# Fitting a nanobody to a Finegoldia acetyltransferase

A loop tryptophan is the most distinctive residue of this site on the ribosomal-protein-serine acetyltransferase from Finegoldia. The site also takes in a helix and several strands, and mixes hydrophobic side chains with charged ones.

Target sequence: MKYEDFILKCEDIEIKALEMKYLRDFYEYAMQNEVGPSAGWKPHKTIEQSKKILKDFIDSKLEYGIFQEDKLIGMIGVYEDDYLYEQPEFKGKTGFEIGYSLNKNYWNRGIMTKVVKCFVNHLLKDLDYDYVSCSCFVENKKSARVIEKCGFTFYGEHLYENFDGTNKLCHYFYIKNLKEG

Starting nanobody: QVQLVESGGGLVQAGGSLRLSCAASGRTSSILITGWFRQAPGKEREFVAAIDFILDSTYYADSVKGRFTISRDNAKNTVYLQMNSLKPEDTAVYYCAASMRYFYGVSRPSRYDYWGQGTQVTVSS

Backbone model:
């Protein structure tokens, strides 16, 4: 399925390809001081910065939009897993890391848990990946709660370089595809 | 395609300074992020500093923060690493790296597609 045709419905939420028409929705949350830094990136200062980044995300085809009533309220991306892949338990297995963000005005509504469960099930069941990984800063208890509710297993801790140059301790998690005979 | 060439390495006494240059050629207007990494003998490559051309922001590893400064000269398509108050533990081969794709997590070397050949920095006691 082509990126631009991808739609995954999760109750009242859709996960689908990004488009430039959602630029203002993207800037609305990307400028929030609460969203980017909790996920390791700096807030956008201008809509022109968001425009350049959104275009690049569309071209890369690794980022998907999270939509409620055709409003872009967040993103979920699929990335090369460059940490767990090197560990003995995961060697030779096909897996990807996910990362996500949500507009702060949509926090505390169970939306991200719903999205992550739905997206991970798609990756494991429909695309037959061996595992999915995810991480969060140890102080980000909201993200940790989402990850735990989605059935991820804690793997370990690892240092991650934050946007301000500090090393922050991250918890790394995984969920394996449990193929039944 | 993009080509990166580092220069400015050498031998320096502890407490001294060096300025490294990363000259880019080719499709340089498409570069979105440039980073500096270093590798000492027997160690893994480690993040030093990066500059994000879209957000206009700079990043530093804790070990170099306050001593090193990354900057850019757009007219010369060159990124600089000013290294002050150098210590023997700064001894390494320094590499610049660039990406034409935007990504979060500038300290991850796997996100960079283009790499220079490296320049040796040696800091003596």
């Amino acid at each position: 399925m082509k990126y631009e045709d991808f739609i995954l419905k999760c109750e009242d939420i859709e996960i689908k390809a990004l488009e430039m028409k959602y630029l203002r929705d993207f800037y609305e949350y990307a400028m929030q001081n609460e969203v980017g830094p909790s996920a390791g990136w700096k807030p956008h200062k201008t809509i022109e910065q968001s425009k350049k980044i959104l275009k690049d995300f569309i071209d890369s085809k690794l980022e998907y939009g999270i939509f409620q009533e055709d409003k872009l309220i967040g993103m979920i991306g699929v990335y090369e897993d460059d940490y767990l892949y090197e560990q003995p338990e995961f060697k030779g297995k096909t897996g990807f890391e996910i990362g996500y963000s949500l507009n702060k005005n949509y926090w505390n509504r169970g939306i991200m848990t719903k999205v992550v469960k739905c997206f991970v099930n798609h990756l494991l069941k429909d695309l037959d990946y061996d595992y999915v990984s995810c991480s969060c800063f140890v102080e980000n208890k909201k993200s940790a709660r989402v990850i735990e509710k989605c059935g991820f297993t804690f793997y370990g801790e690892h240092l991650y370089e934050n946007f301000d140059g500090t090393n922050k301790l991250c918890h790394y998690f995984y969920i394996k595809n449990l193929k039944e005979g | 395609q993009v080509q990166l060439v580092e220069s400015g390495g050498g031998l320096v006494q502890a407490g001294g300074s060096l300025r490294l240059s990363c000259a880019a050629s080719g499709r340089t207007s498409s570069i979105l992020i440039t980073g500096w990494f270093r590798q000492a003998p027997g160690k893994e490559r480690e993040f030093v500093a990066a500059i994000d051309f879209i957000l206009d922001s700079t990043y530093y590893a804790d070990s170099v923060k306050g001593r090193f400064t990354i900057s850019r000269d757009n007219a010369k398509n060159t990124v600089y690493l000013q290294m002050n108050s150098l210590k023997p533990e700064d001894t390494a081969v320094y590499y610049c790296a660039a990406s034409m794709r935007y990504f979060y997590g500038v300290s991850r070397p796997s996100r960079y597609d283009y790499w220079g050949q490296g320049t040796q920095v040696t800091v003596s006691s």

All structures and outcomes here are computed, and none has been checked by experiment. Residues are numbered sequentially along each chain, not by an antibody scheme. Each variant is compared with the template, the best design so far.

In the starting model, the binder's CDR3 sets Tyr104 against that tryptophan, target Trp41. Binder Tyr102, with Ile54 and Leu55 of CDR2, lies along the target helix that carries Gln49, Ile53 and Asp56.

## Gly105Asp

Q: What happens when Gly105 in the binder's CDR3 becomes aspartate?

A: Predicted affinity falls sharply. The glycine only grazes target Tyr160, and the variant cannot be placed reliably. Repulsion from nearby target acids such as Glu97 is a plausible cause.

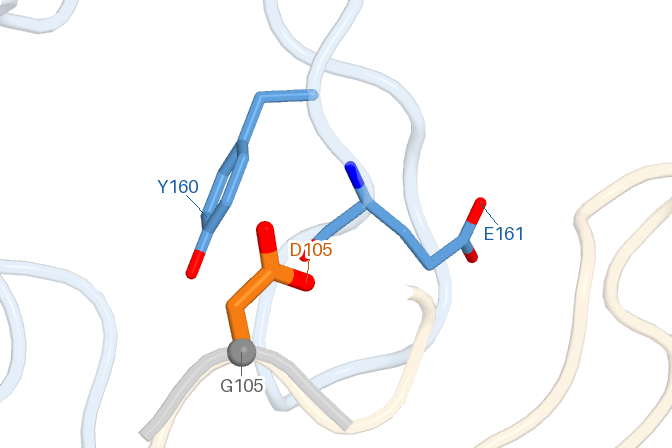
Gly105Asp laid onto the template's pose, with the old side chain in gray, the new one in orange, and target Tyr160 and Glu161 in blue. Dashes in these pictures mark polar contacts in a single prediction; only those that persist from model to model count as bonds in the text.

## Arg101Tyr

Q: How does tyrosine fare in place of binder Arg101, also in CDR3?

A: The variant underperforms in silico. Arginine lightly brushes target Asp56 and Leu62, whereas tyrosine rests against target Ser60. That contact may not repay the loss of a positive charge beside an acidic stretch of helix.

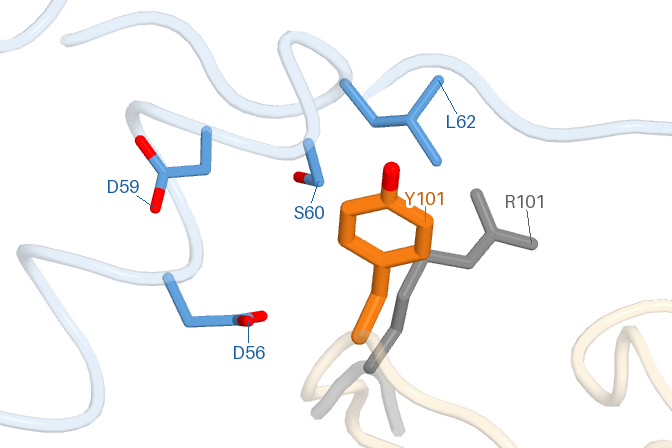
Arg101Tyr with target Asp56, Asp59, Ser60 and Leu62.

## Ser57Arg

Q: What does arginine do in place of Ser57 in the binder's CDR2?

A: Predicted binding is greatly reduced. Serine sits against target Lys42, and the variant finds no dependable pose. A long, positive side chain probably fits poorly beside that lysine.

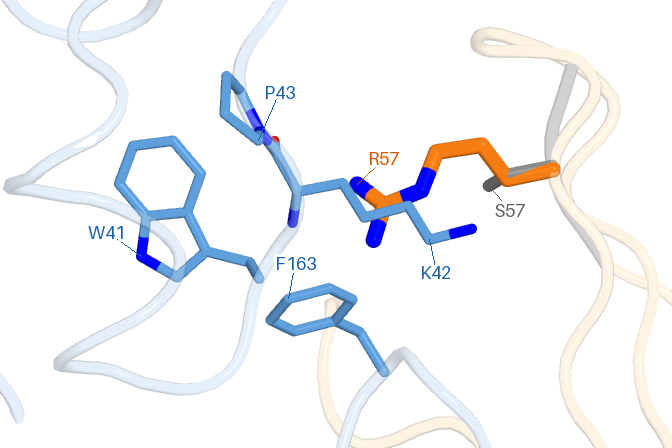
Ser57Arg laid onto the template's pose, with target Trp41, Lys42, Pro43 and Phe163.

## Gly105Arg

Q: What if binder Gly105 becomes arginine?

A: Predicted affinity rises, and this variant becomes the template. Where glycine hardly reaches the target, arginine forms a salt bridge with Glu97, hydrogen-bonds to Ser135 and lies against Tyr160, all on target strands. A few contacts elsewhere are lost, including binder Phe47 with target Glu161. Given the aspartate result, this spot appears to favor reach and positive charge.

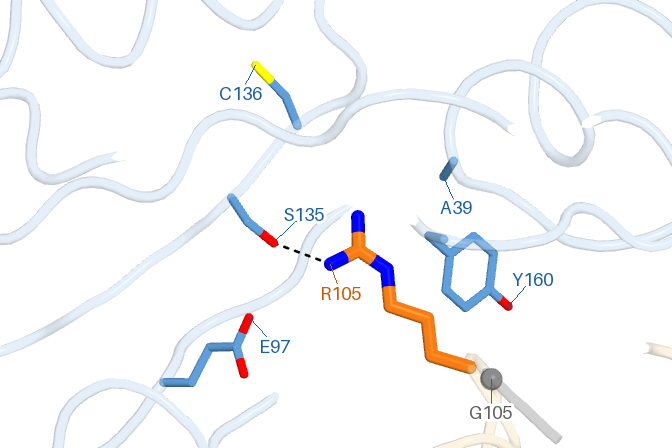
Gly105Arg with target Ala39, Glu97, Ser135, Cys136 and Tyr160.

## Leu55Tyr

Q: What comes of replacing Leu55 in the binder's CDR2 with tyrosine?

A: The variant is predicted to bind far worse. Leucine nestles among target Lys42, His44, Gln49 and Ile53, where a loop meets the helix. Tyrosine yields no trustworthy pose, perhaps because its ring is too large for that space.

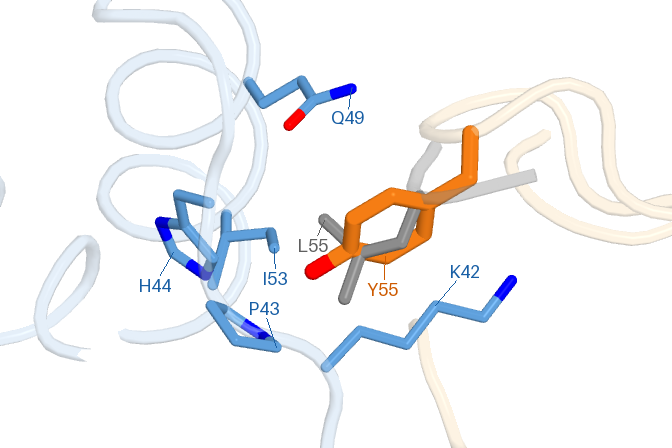
Leu55Tyr with target Lys42, Pro43, His44, Gln49 and Ile53.

## Leu55Phe

Q: How does phenylalanine compare with leucine at binder position 55?

A: It underperforms by a wide margin in silico. The ring touches the same target residues as leucine, but the pose shifts. Some contacts form while others break, including binder Tyr102 with target Phe57. Since phenylalanine lacks tyrosine's hydroxyl, ring size or shape is the likelier problem for both.

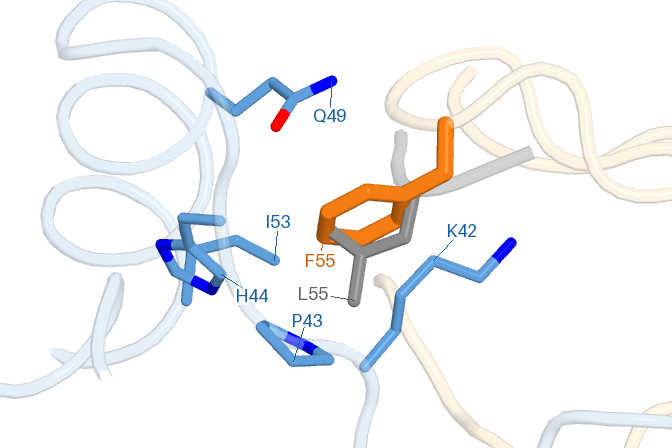
Leu55Phe with target Lys42, Pro43, His44, Gln49 and Ile53.

## Met100Leu

Q: What is the effect of leucine in place of Met100 in the binder's CDR3?

A: Predicted binding is essentially unchanged, so the template stays. Both residues only skim target Asp56. The pose moves and trades some contacts elsewhere, with no evident net benefit.

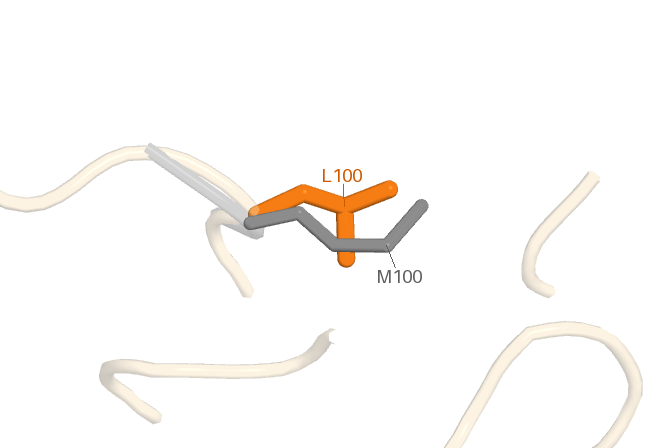
Met100Leu, with no target residue close enough to draw.

## Leu55Glu

Q: What happens with glutamate in place of binder Leu55?

A: Predicted affinity falls steeply, and the model cannot settle on a pose. Although target Lys42 offers an opposite charge, leucine's niche also includes the hydrophobic target Ile53. Partly burying a carboxylate there is probably costly.

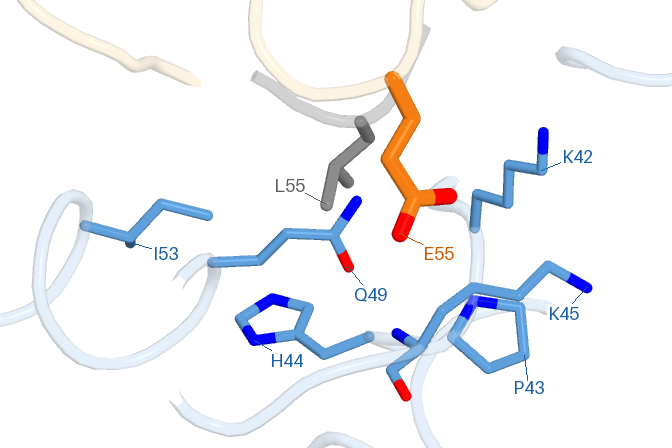
Leu55Glu laid onto the template's pose, with target Lys42, His44, Lys45, Gln49 and Ile53.

## Met100Glu

Q: How does the design respond when binder Met100 becomes glutamate?

A: Predicted binding is improved, and the substitution joins Gly105Arg in the template. Like methionine, glutamate scarcely meets target Asp56, so direct contacts do not explain the gain. The effect may be indirect: binder Phe47 and Ile54 regain target Glu161 and Lys52, respectively, and the backbone of binder Thr58 hydrogen-bonds to target Lys42.

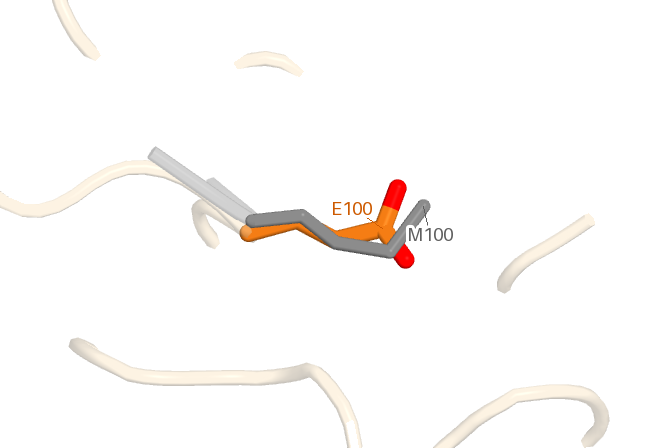
Met100Glu, with no target residue near enough to show.

## Arg101Gly

Q: What follows from changing binder Arg101 to glycine?

A: The variant is predicted to bind worse. In the current template, arginine makes a salt bridge with target Asp56 and leans on target Asp59 and Ser60. Glycine keeps only a faint contact with that Asp56, and may also loosen CDR3.

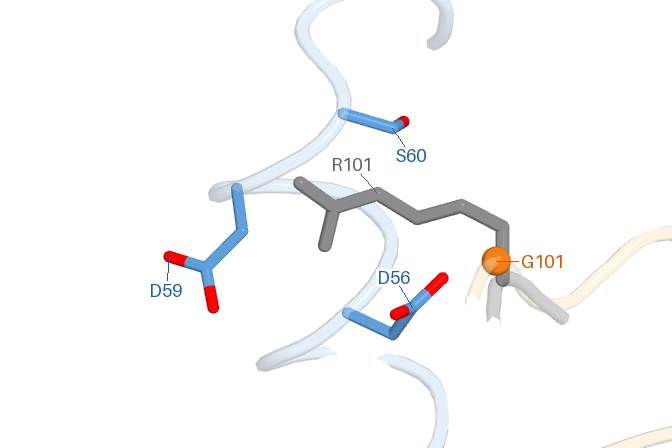
Arg101Gly with target Asp56, Asp59 and Ser60.

## Arg101Lys

Q: And what if binder Arg101 becomes lysine?

A: Predicted affinity falls. Lysine keeps the charge but reproduces neither the salt bridge to target Asp56 nor the contacts with target Asp59 and Ser60. Charge alone therefore seems insufficient, and arginine's length and broad guanidinium group may matter too.

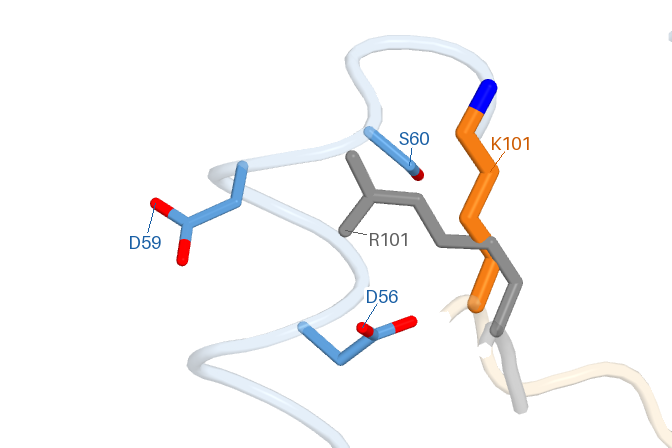
Arg101Lys with target Asp56, Asp59 and Ser60.

## Glu100Asp

Q: What does shortening binder Glu100 to aspartate do?

A: Predicted affinity holds about level, and the template keeps glutamate. Neither acid has more than marginal contact with target Asp56. With leucine matching methionine and aspartate matching glutamate, the position seems to respond more to charge than to shape.

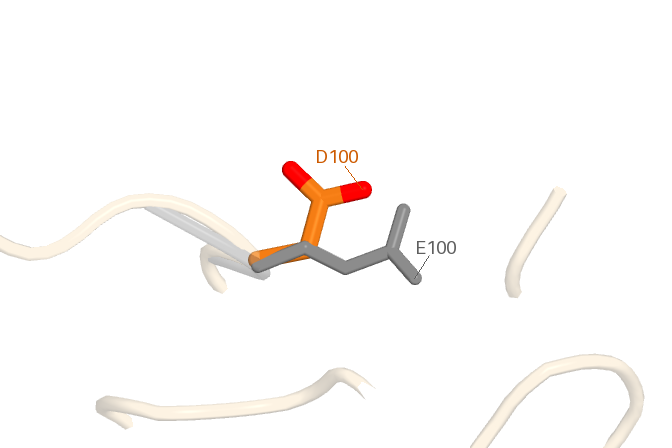
Glu100Asp, with no target residue close enough to draw.

## Ser57Gln

Q: How does glutamine fare in place of binder Ser57?

A: Predicted binding is reduced. Serine lies against target Lys42, while glutamine instead touches target Phe163 and hydrogen-bonds to its backbone. Other hydrogen bonds appear, but the one from binder Thr58 to target Lys42 disappears. Together with the arginine result, this suggests that a small residue fits best here.

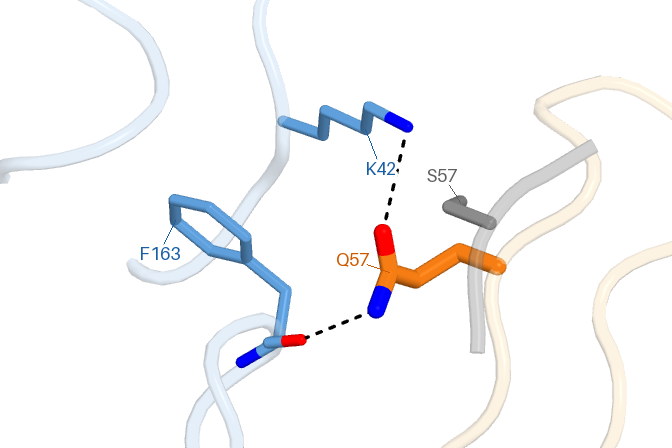
Ser57Gln with target Lys42 and Phe163.

## Leu32Ser

Q: What happens when Leu32 in the binder's CDR1 becomes serine?

A: The variant far outperforms the template in silico and replaces it. Leucine by now only grazes target Asp56, whereas serine hydrogen-bonds to target Lys52. The pose shifts, and the backbones of binder Leu55 and binder Asp56 both bond to target Lys42, although the salt bridge of binder Arg101 is among the contacts lost. A small polar residue may let the nanobody settle better against this charged part of the helix.

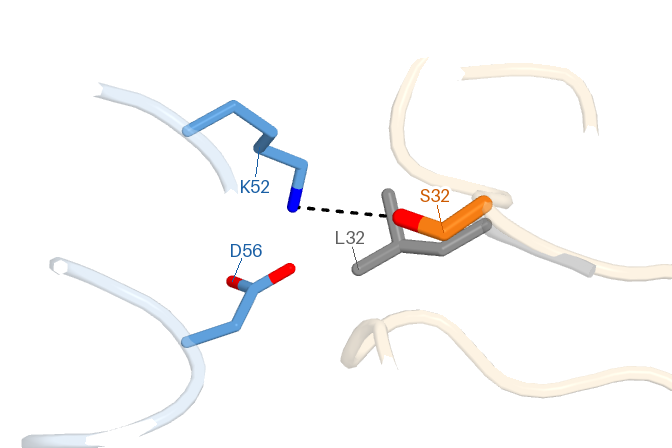
Leu32Ser with target Lys52 and Asp56.

## Tyr102Gln

Q: What is the result of replacing Tyr102 in the binder's CDR3 with glutamine?

A: Predicted affinity falls. Glutamine retains the contact with target Ile53, and its backbone still hydrogen-bonds to target Asp56, but tyrosine's packing against that aspartate is gone. Binder Tyr104 also parts from target Phe57. The helix probably favors the broad surface of a ring.

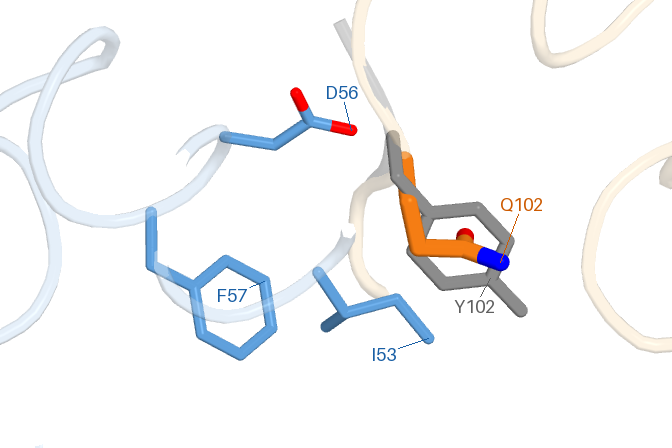
Tyr102Gln with target Ile53, Asp56 and Phe57.

## Tyr102Phe

Q: What about phenylalanine in place of binder Tyr102?

A: The variant is predicted to bind about as well, and tyrosine stays in the template. Phenylalanine keeps the backbone hydrogen bond and the contact with target Ile53, and rests against target Phe57 in place of Asp56. The ring appears to count for more than the hydroxyl.

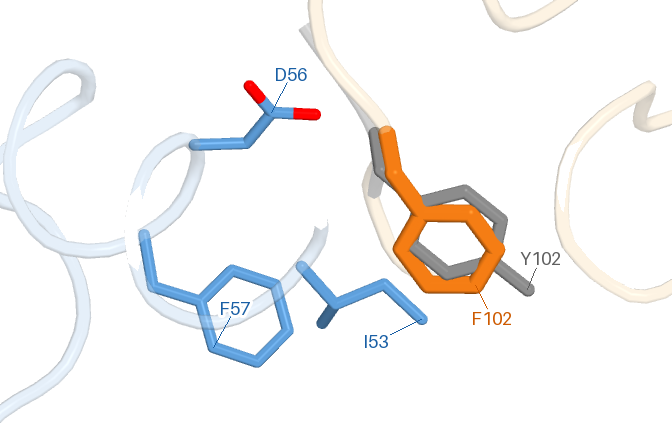
Tyr102Phe with target Ile53, Asp56 and Phe57.

## Ser107Pro

Q: What does proline do in place of Ser107 in the binder's CDR3?

A: Predicted binding is much reduced. Serine hydrogen-bonds to target Glu161, whereas proline meets target Cys136 in a shifted pose, and the backbone bonds from CDR2 to target Lys42 are lost. Proline cannot donate a hydrogen bond and restricts the backbone, and either property could unsettle the interface.

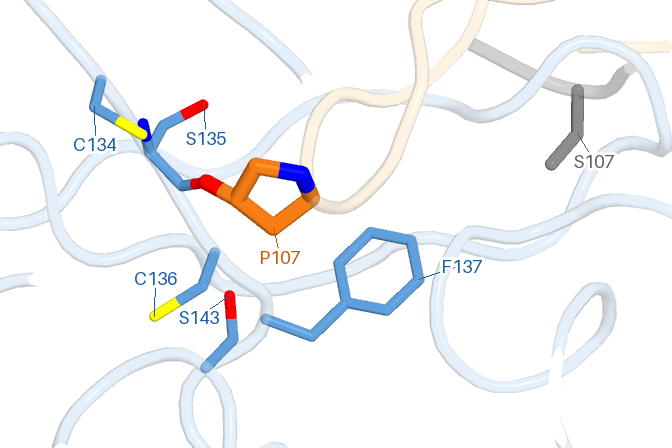
Ser107Pro, with the template laid onto the new pose, beside target Cys134, Ser135, Cys136, Phe137 and Ser143.

## The resulting design

The best design overall carries Leu32Ser, Met100Glu and Gly105Arg. It is predicted to bind far better than the starting nanobody, and its interface is modelled with confidence.

Final sequence: QVQLVESGGGLVQAGGSLRLSCAASGRTSSISITGWFRQAPGKEREFVAAIDFILDSTYYADSVKGRFTISRDNAKNTVYLQMNSLKPEDTAVYYCAASERYFYRVSRPSRYDYWGQGTQVTVSS

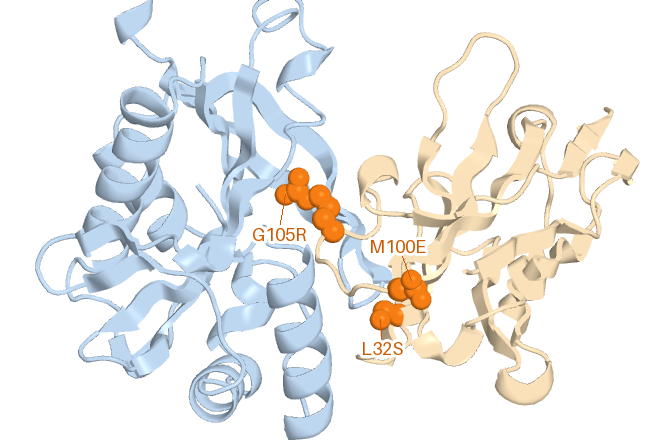
The whole final complex, with the target in pale blue, the binder in pale orange and the side chains that differ from the start as orange spheres.

## What this target wants from a binder

The predictions favor arginines facing the target's acidic patch. Binder Arg105 pairs with target Glu97 and hydrogen-bonds to Ser135 and Tyr172, while binder Arg108 bridges target Asp82 and Glu97. Arginine is also the preferred residue of those tried at binder position 101, near target Asp56 and Asp59, although its salt bridge is absent from the final model.

Along the target helix and the adjoining loop, the models favor hydrophobic side chains of the proper shape. On the binder, that means leucine at 55 and an aromatic ring at 102, supported by Ile54 and by Tyr104, which lies against target Trp41 and Phe57.

Serine is favored at binder positions 32, 57 and 107, which in the final model meet target Lys52, Phe163 and Glu161, respectively. Either acid suits binder position 100, for reasons the contacts leave unclear.

The binder substitutions that the predictions discourage are an acid at 55 or 105, an aromatic ring at 55, a long side chain at 57, replacement of Arg101, loss of the ring at 102 and proline at 107.